A tryptophan on a β-strand, set among tyrosine, phenylalanine and proline rings and bordered by loops rich in glycine and alanine, distinguishes this site on a pyridoxamine 5'-phosphate oxidase N-terminal domain-containing protein from Micrococcales. The binder is a 63-residue miniprotein that presents two helices to it. All structures and binding effects described here are computed rather than measured.

Target sequence: MDETDHAADDTRLARGILDAATYVVLSTADADGVPWATPVWFAAERYRSLWWVSRPGARHSLNLAARPRFAAIAFDGAARPGTGQGLYLAGRATVVTAADDATHGLSLFTADLARQGADPFDPSLVGEGAAFRLYRAVVEQAWILDPRTGSDVRVPVTL

Starting binder sequence: SDDDEDMSEEERERAREKFKRQMMKIFLNQVKRFLKENGGGSEEAAEAIRFQLAIMKMILAEL

The two are predicted to dock like this:
Amino acid sequence: MDETDHAADDTRLARGILDAATYVVLSTADADGVPWATPVWFAAERYRSLWWVSRPGARHSLNLAARPRFAAIAFDGAARPGTGQGLYLAGRATVVTAADDATHGLSLFTADLARQGADPFDPSLVGEGAAFRLYRAVVEQAWILDPRTGSDVRVPVTL
Amino acid sequence: SDDDEDMSEEERERAREKFKRQMMKIFLNQVKRFLKENGGGSEEAAEAIRFQLAIMKMILAEL
């Protein structure tokens, strides 16, 4: 199998992991580099962006305001031991302040909630003075565990 | 209302509680689907459900 075939297979595998995930474990750090990790529920946009809603006072929100860098993992927590797959992500994440971007990201977030059987999310709950803010993570790098060797080696993947 | 208005603390708390209930519904639907597909009698199934509930709690704590 040539390198092009592996790359396309790896992309399909990585996309499948992300399509099946409802949350990522998000890793952030404060200005001093002190790390914090927490799961966040998200809506994916074309394998390039993750959108979520959080309180501006949440620790990951405060960390991103100080340092707009994230890492994340997605995996199937219900998978039987020894059968799991994992997706590693890294990039930049920020609060969304431009009105058109907020409208766009909230429409995606609302559609994802509906797809998963929840009542529609009320977008008036997001914004300056409201309970929540909208965040966008842009994925700059991704990796999967090497599916070919049976070893626990991360390999880069293009999503 | 006659202004651009900030939400009061009570309104913010109500919004958070409403969103927590929406998220819980999603997680409960996922547990229900898992049980339908896998049955609920094995230790592996029970452990997977406990893991999902722990994740749900952590997500809700940040809302």
């Amino acid at each position: 199998m040539d390198e092009t075939d592996h790359a396309a297979d790896d992309t399909r595998l990585a996309r499948g992991i992300l399509d099946a995930a409802t949350y990522v474990v998000l890793s952030t750090a404060d200005a001093d580099g002190v790390p914090w990790a927490t799961p966040v529920w998200f809506a994916a946009e074309r394998y390039r962006s993750l959108w979520w809603v959080s309180r501006p006072g949440a620790r990951h929100s405060l960390n991103l305001a100080a340092r707009p860098r994230f890492a994340a993992i997605a995996f199937d927590g219900a998978a039987r031991p020894g059968t799991g797959q994992g997706l590693y992500l890294a990039g930049r994440a920020t609060v969304v302040t431009a009105a058109d971007d907020a409208t766009h990201g909230l429409s995606l977030f609302t559609a994802d909630l509906a797809r998963q059987g929840a009542d529609p999310f009320d977008p008036s709950l997001v914004g300056e003075g409201a309970a929540f803010r909208l965040y966008r993570a842009v994925v700059e790098q991704a990796w999967i565990l090497d599916p070919r060797t049976g070893s626990d080696v991360r390999v880069p993947v293009t999503l | 209302s006659d202004d651009d208005e900030d939400m009061s603390e009570e309104e913010r708390e109500r919004a958070r509680e409403k969103f927590k209930r929406q998220m819980m519904k999603i997680f409960l639907n996922q547990v229900k689907r898992f049980l339908k597909e896998n049955g609920g009698g094995s230790e592996e199934a029970a452990e997977a459900i406990r893991f999902q509930l722990a994740i749900m709690k952590m997500i809700l704590a940040e809302l």

In the starting model, the binder's first helix runs past the target's Phe132, Phe121 and Trp41, while its second covers the target's Tyr23 and Pro39. Mutations are always in the binder, and each mutant is built on and compared with the template, the best design so far.

Phe19Gln + Phe51Ile is expected to reduce affinity greatly. In the template, Phe19 of the first helix nestles among the target's Phe109, Phe121 and Phe132, and Phe51 of the second lies against target Phe75 and Gly77. The mutant cannot be placed reliably on the target. A polar amide plausibly suits the aromatic cluster poorly, although either mutation could contribute.

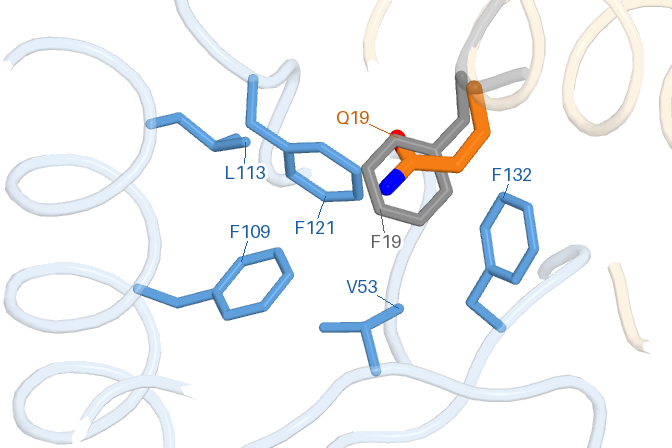
Phe19Gln beside target Phe109, Phe121 and Phe132, with the old side chain gray, the new one orange and target residues blue. Throughout, dashed lines are the polar contacts of just the one model drawn; the text follows the consensus of the predictions, so the two can differ.

With Phe51His + Glu62Pro, predicted affinity is far lower, and the binding geometry is uncertain. Histidine makes the ring facing target Phe75 more polar. Glu62, at the end of the second helix, normally touches target Thr38 and forms a backbone hydrogen bond with target Arg55; proline, which lacks an amide hydrogen, may distort that turn.

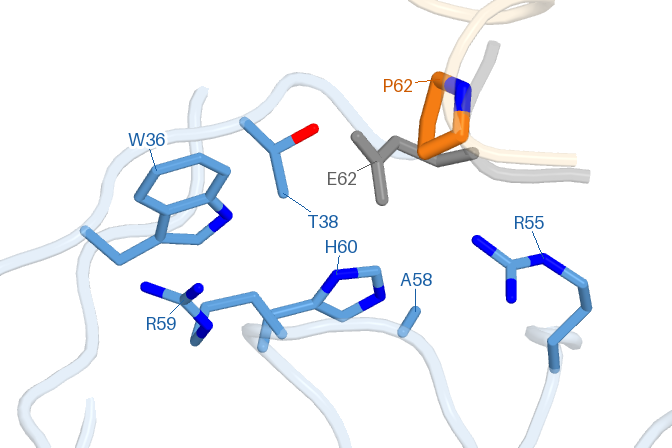
Glu62Pro near target Trp36, Thr38 and Arg55.

Ala15Phe + Arg16Gln is predicted to be deleterious. Ala15 of the first helix rests on target Leu125, while Arg16 lies along target Phe132 and Arg55 despite sharing the latter's charge. No dependable pose emerges, but any relief of repulsion may be outweighed by lost packing or by crowding at position 15.

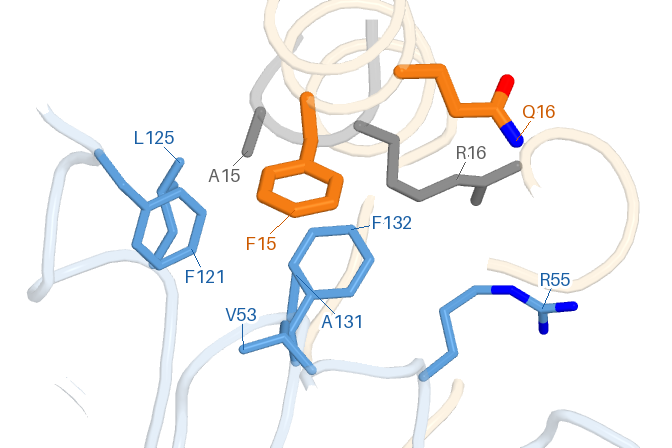
Ala15Phe + Arg16Gln with target Arg55, Leu125 and Phe132.

For Arg12Tyr + Glu62Tyr, computed binding goes down sharply. Flexible, charged side chains become bulky rings, one where the first helix meets target Ala130 and Ala131, the other beside target Thr38 and Arg55. Without a trustworthy model of the complex, the loss cannot be assigned to either.

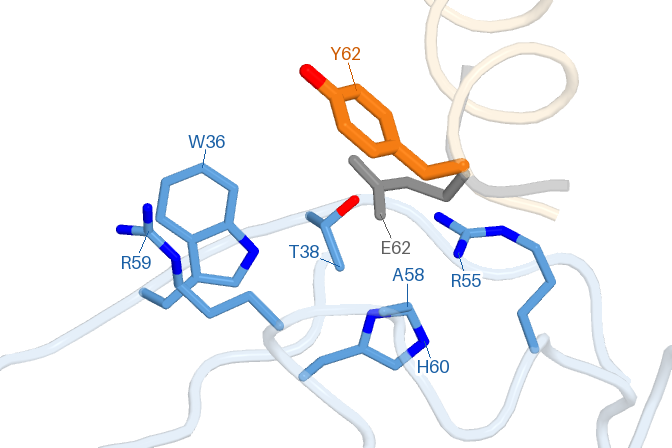
Glu62Tyr beside target Thr38, Arg55 and His60.

Gln22Glu + Ile55Gly is expected to hurt, and leaves the binder's placement unresolved. Gln22 hydrogen-bonds to the target backbone at Asp119 and Pro120, whereas glutamate cannot donate such bonds and brings negative charge near the aspartate. Glycine removes the side chain covering target Tyr23 and Pro39 and may also loosen the second helix.

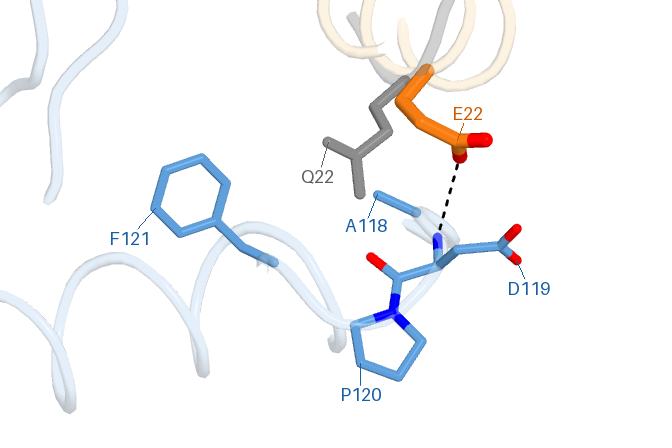
Gln22Glu alongside target Asp119, Pro120 and Phe121.

Ile26Ala + Glu44Gln is expected to enhance affinity. Ile26 of the first helix touches target Trp41, Gln116 and Ala118; alanine keeps only the tryptophan. Binder Asn29 gains a hydrogen bond to the backbone of target Gly117, and binder Lys18 a salt bridge to target Asp122, although contacts with target Gly129 and Leu125 lapse. The smaller residue may let the helix settle differently. On the second helix, Gln44 lies against target Arg80, which glutamate only grazed, so the credit cannot be divided. Both mutations enter the template.

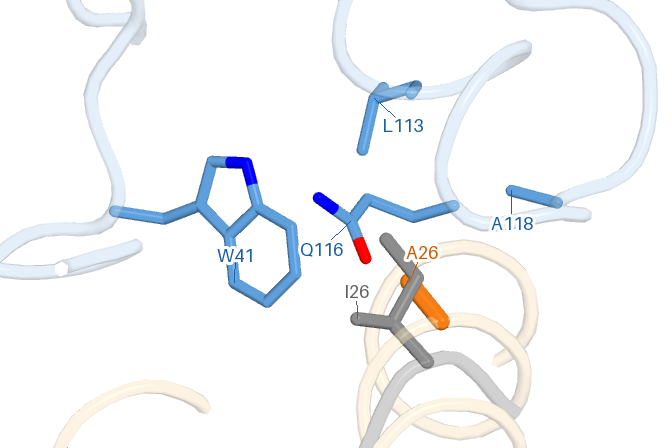
Ile26Ala facing target Trp41, Gln116 and Ala118.

Met23Tyr + Ile59Val is predicted to be neutral and is not retained. The binder's new tyrosine reaches beyond target Trp41 to Phe109 and Leu113, and valine preserves isoleucine's contacts with target Tyr23 and Pro39. Other contacts come and go, including the loss of binder Phe27 from target Trp41, so the ring's wider reach may merely redistribute the packing.

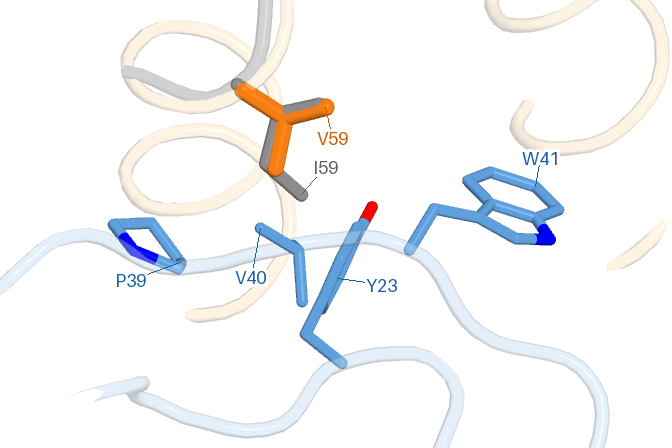
Ile59Val over target Tyr23, Pro39 and Trp41.

With Phe19Leu + Gln22Ile, predicted affinity is higher. Leucine keeps target Phe121 and Phe132 but relinquishes Val53 and Phe109. Isoleucine gives up a hydrogen bond to the backbone of target Pro120 while staying against Phe121, whose ring may prefer a wholly nonpolar neighbor. Farther along the helix, binder Ala26 and Gln30 gain packing against target Gln116. This mutant becomes the template.

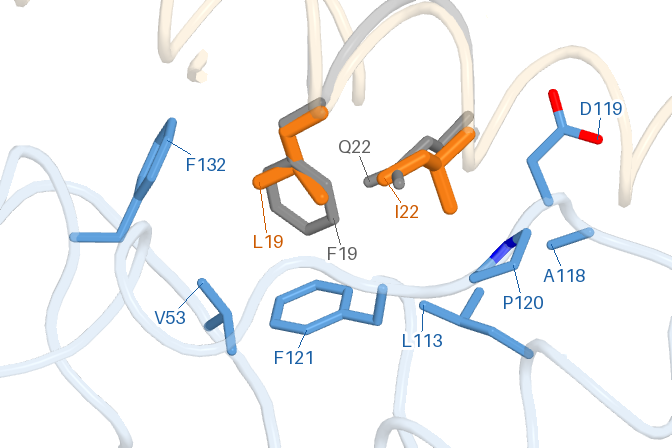
Phe19Leu + Gln22Ile with target Pro120, Phe121 and Phe132.

Arg12Lys + Glu47Ala is predicted to be beneficial, and both mutations are carried forward. Arg12 has by now lost steady contact with the target, whereas lysine lies against target Ala130 and Ala131. The binder's Met7 recovers its backbone hydrogen bond to target Gly129, and Ala15 returns to target Leu125. Lysine may help reseat this end of the binder. Position 47 makes no lasting contact in either form, though alanine could stabilize the second helix.

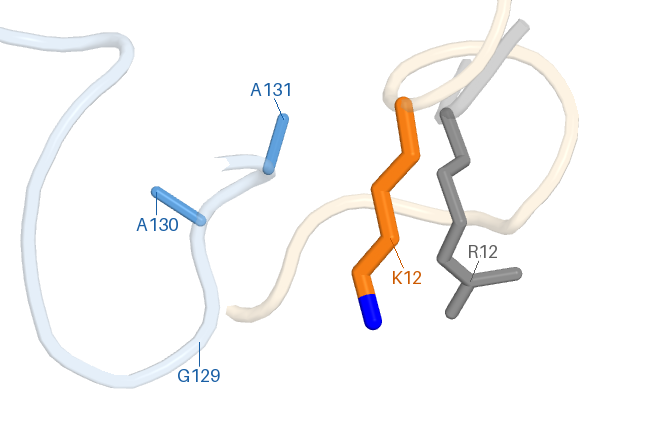
Arg12Lys at target Gly129, Ala130 and Ala131.

For Ala15Thr + Arg33Asp, computed binding goes down. Threonine adds target Ala131 and Phe132 to the existing Leu125 contact, but the short aspartate loses the hydrogen bond that Arg33 makes to target Gln116. That loss, or the lower helix propensity of both new residues, may outweigh the extra packing.

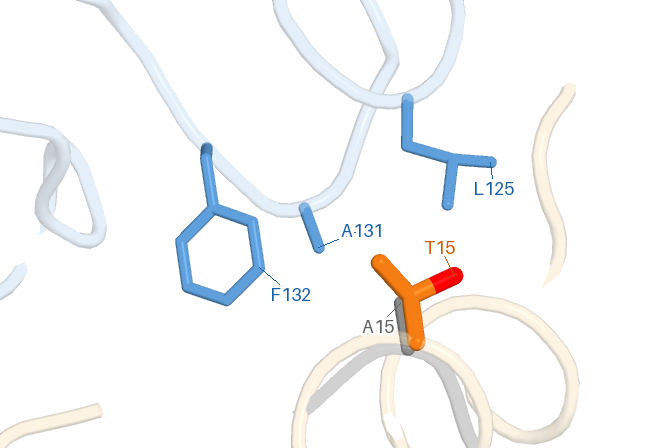
Ala15Thr among target Leu125, Ala131 and Phe132.

Leu19Phe + Ala46Lys leaves predicted affinity about the same, and the template stands. Position 46 stays clear of the target. The restored ring regains target Val53 and Phe109, but binder Ile22 parts from target Leu113 and binder Gln30 from target Gln116. Fuller occupation of the aromatic cluster appears to be paid for farther along the helix.

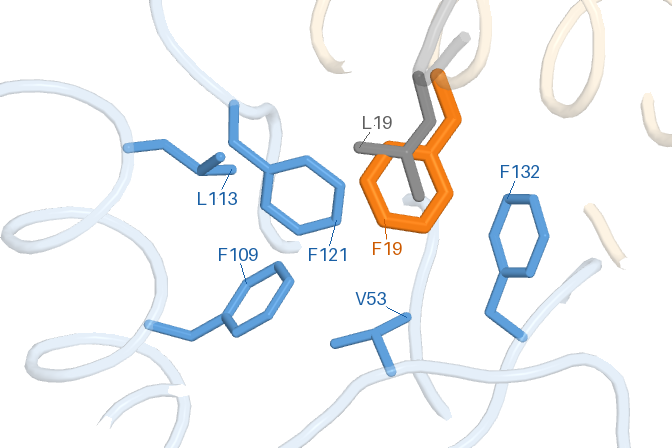
Leu19Phe among target Val53, Phe109, Phe121 and Phe132.

Asp6Ser + Leu19Phe is expected to make little difference and is not adopted. In the binder's N-terminal loop, serine only brushes target Gly129, against which aspartate rests. Phenylalanine again reaches target Val53 and Phe109, and again the hydrogen bond from binder Gln30 to target Gln116 disappears, suggesting the same trade.

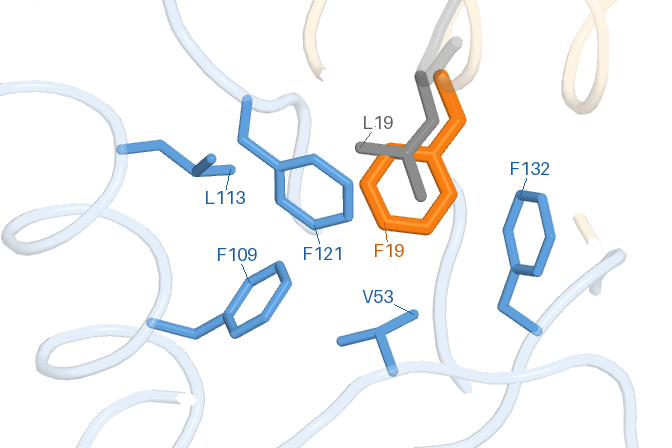
Leu19Phe with target Val53, Phe109 and Leu113.

Leu19Phe + Phe51His is predicted to be neutral, so the template is kept. Position 19 behaves as before. Histidine leaves target Phe75 but stays on Gly77 and gains a hydrogen bond to target Tyr23, perhaps a fair exchange. Its tolerance here points to proline as the likelier problem in Phe51His + Glu62Pro, although the templates differ.

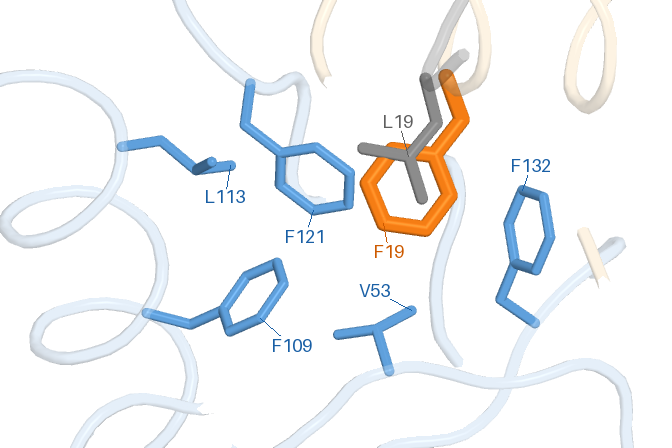
Leu19Phe beside target Phe109, Phe121 and Phe132.

With Asp3Ser + Gln44Ala, computed binding is essentially unchanged, and neither mutation is kept. Position 3 has no stable partner on the target, while alanine at 44 forfeits the contact with target Arg80. That contact seems dispensable, which suggests that Ile26Ala mattered more in its earlier pairing with Glu44Gln, though removing the glutamate's charge may also have counted.

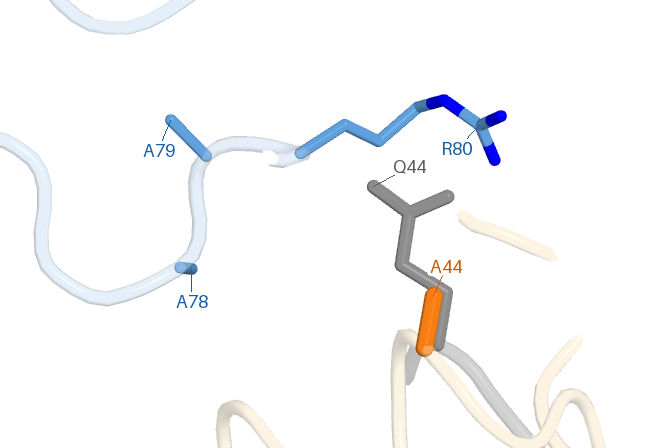
Gln44Ala near target Ala78, Ala79 and Arg80.

Ala26Thr + Ala48Leu is expected to reduce affinity. Threonine still touches target Trp41 and Gln116, but binder Asn29 loses its bond to the Gln116 backbone and binder Lys25 leaves target Ala118. On the second helix, leucine abandons alanine's contact with target Ala78 and only skims Gly77. Both positions may lie too close to the target for added bulk.

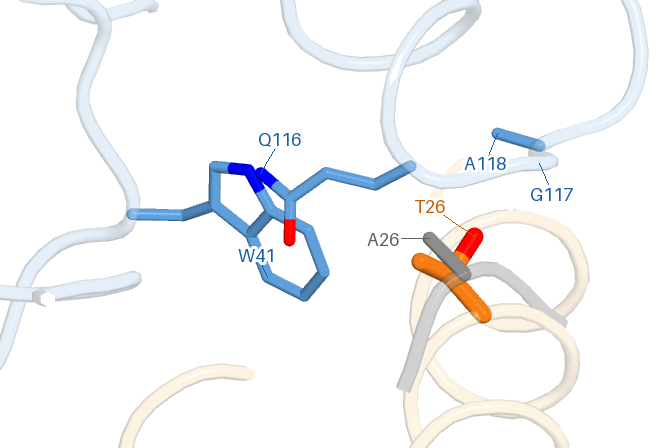
Ala26Thr beside target Trp41, Gln116 and Ala118.

For Met7Thr + Asn29Tyr, predicted affinity is lower. Met7 ties the binder's loop to target Gly129, Ala130 and Ala131, and threonine holds none of them. Tyrosine lies against target Gln116 and Gly117 but does not reproduce asparagine's hydrogen bonds to their backbone. Either loss could explain the result, which a regained salt bridge from binder Lys18 to target Asp122 does not offset.

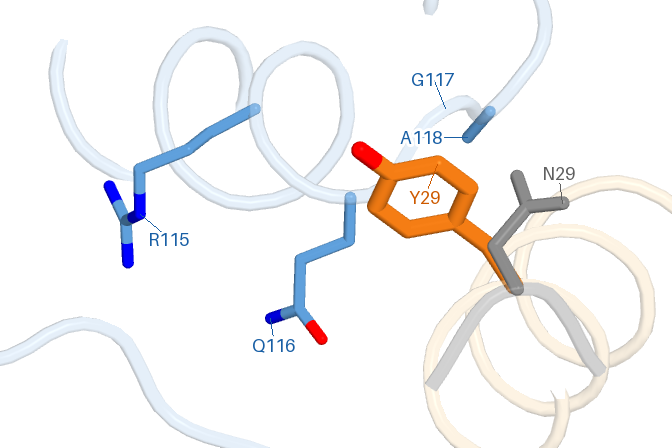
Asn29Tyr at target Gln116 and Gly117.

Met23Val + Ala26Val is predicted to be deleterious. Both valines touch target Trp41, and Val26 keeps target Gln116 and adds Ala118, yet binder Asn29 loses its hydrogen bond to target Gly117. As with isoleucine and threonine, a β-branched residue at 26 may hold the helix away from this edge of the site, although the shortened side chain at 23 could share the cost.

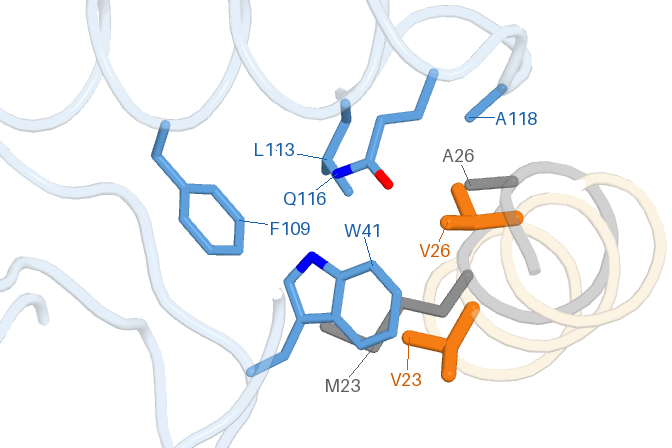
Met23Val + Ala26Val against target Trp41, Gln116 and Ala118.

With Phe27Arg + Gln30Leu, computed binding goes down steeply. Phe27 only grazes target Trp41, and arginine finds a hydrogen bond to target Thr22. Leucine, however, cannot replace the bonds from Gln30 to target Thr22 and Gln116, and binder Arg33 also releases Gln116. A disrupted polar network is a likely cause, possibly compounded by placing a charge near nonpolar surface.

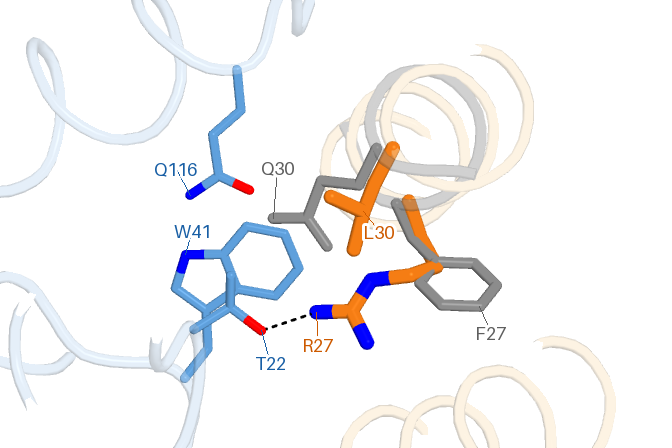
Phe27Arg + Gln30Leu with target Thr22, Trp41 and Gln116.

Gln30Ser + Phe34Pro is expected to hurt. Serine appears too short to bridge target Thr22 and Gln116, and the bond from binder Arg33 to Gln116 is again lost. Proline removes the ring that rests on target Ala78 and may also disturb the first helix.

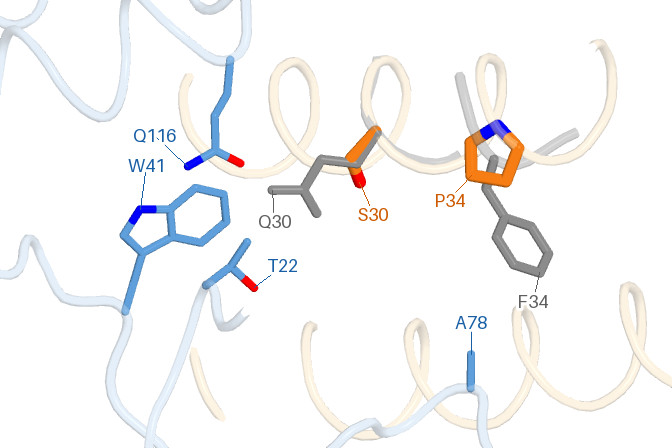
Gln30Ser + Phe34Pro near target Thr22, Ala78 and Gln116.

The best design overall carries Arg12Lys + Phe19Leu + Gln22Ile + Ile26Ala + Glu44Gln + Glu47Ala. Its predicted affinity is far higher than that of the starting binder, and its interface is modelled with confidence.

Final binder sequence: SDDDEDMSEEEKERAREKLKRIMMKAFLNQVKRFLKENGGGSEQAAAAIRFQLAIMKMILAEL

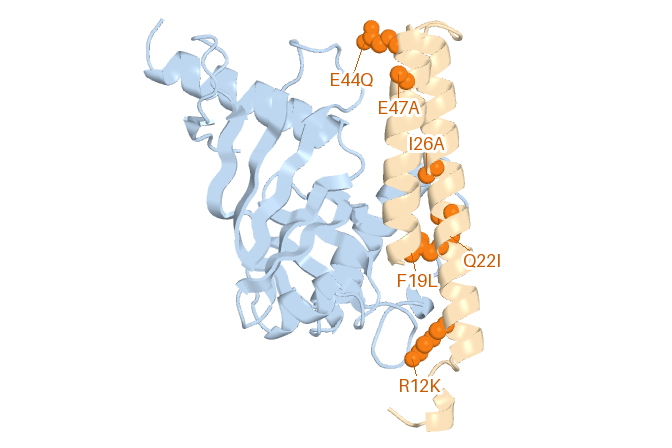
The whole final complex, with the target pale blue, the binder pale orange and side chains that differ from the start as orange spheres.

The predictions favor a first helix with a nonpolar face of graded size: leucine or phenylalanine at 19 against target Phe121 and Phe132, isoleucine at 22 against target Leu113 and Phe121, and methionine or tyrosine at 23 with a small alanine at 26 over target Trp41. Beyond that face they favor hydrogen-bonding side chains, with binder Asn29, Gln30 and Arg33 converging on target Gln116 and together reaching Gly117 and Thr22. At the other end, binder Met7 and Lys12 hold the target loop from Gly129 to Ala131, and Ala15 meets target Leu125.

On the second helix, the favored design has aliphatic residues at 55 and 59 over target Tyr23 and Pro39, alanine at 48, a ring at 51, and a C-terminal backbone able to bond with target Arg55. Because the mutations come in pairs, these individual preferences remain inferences. The predictions weigh against a polar residue at 19, β-branching at 26, added bulk at 15 or 48, loss of the hydrogen bonds at 29, 30 and 33, and glycine or proline at helical contact positions.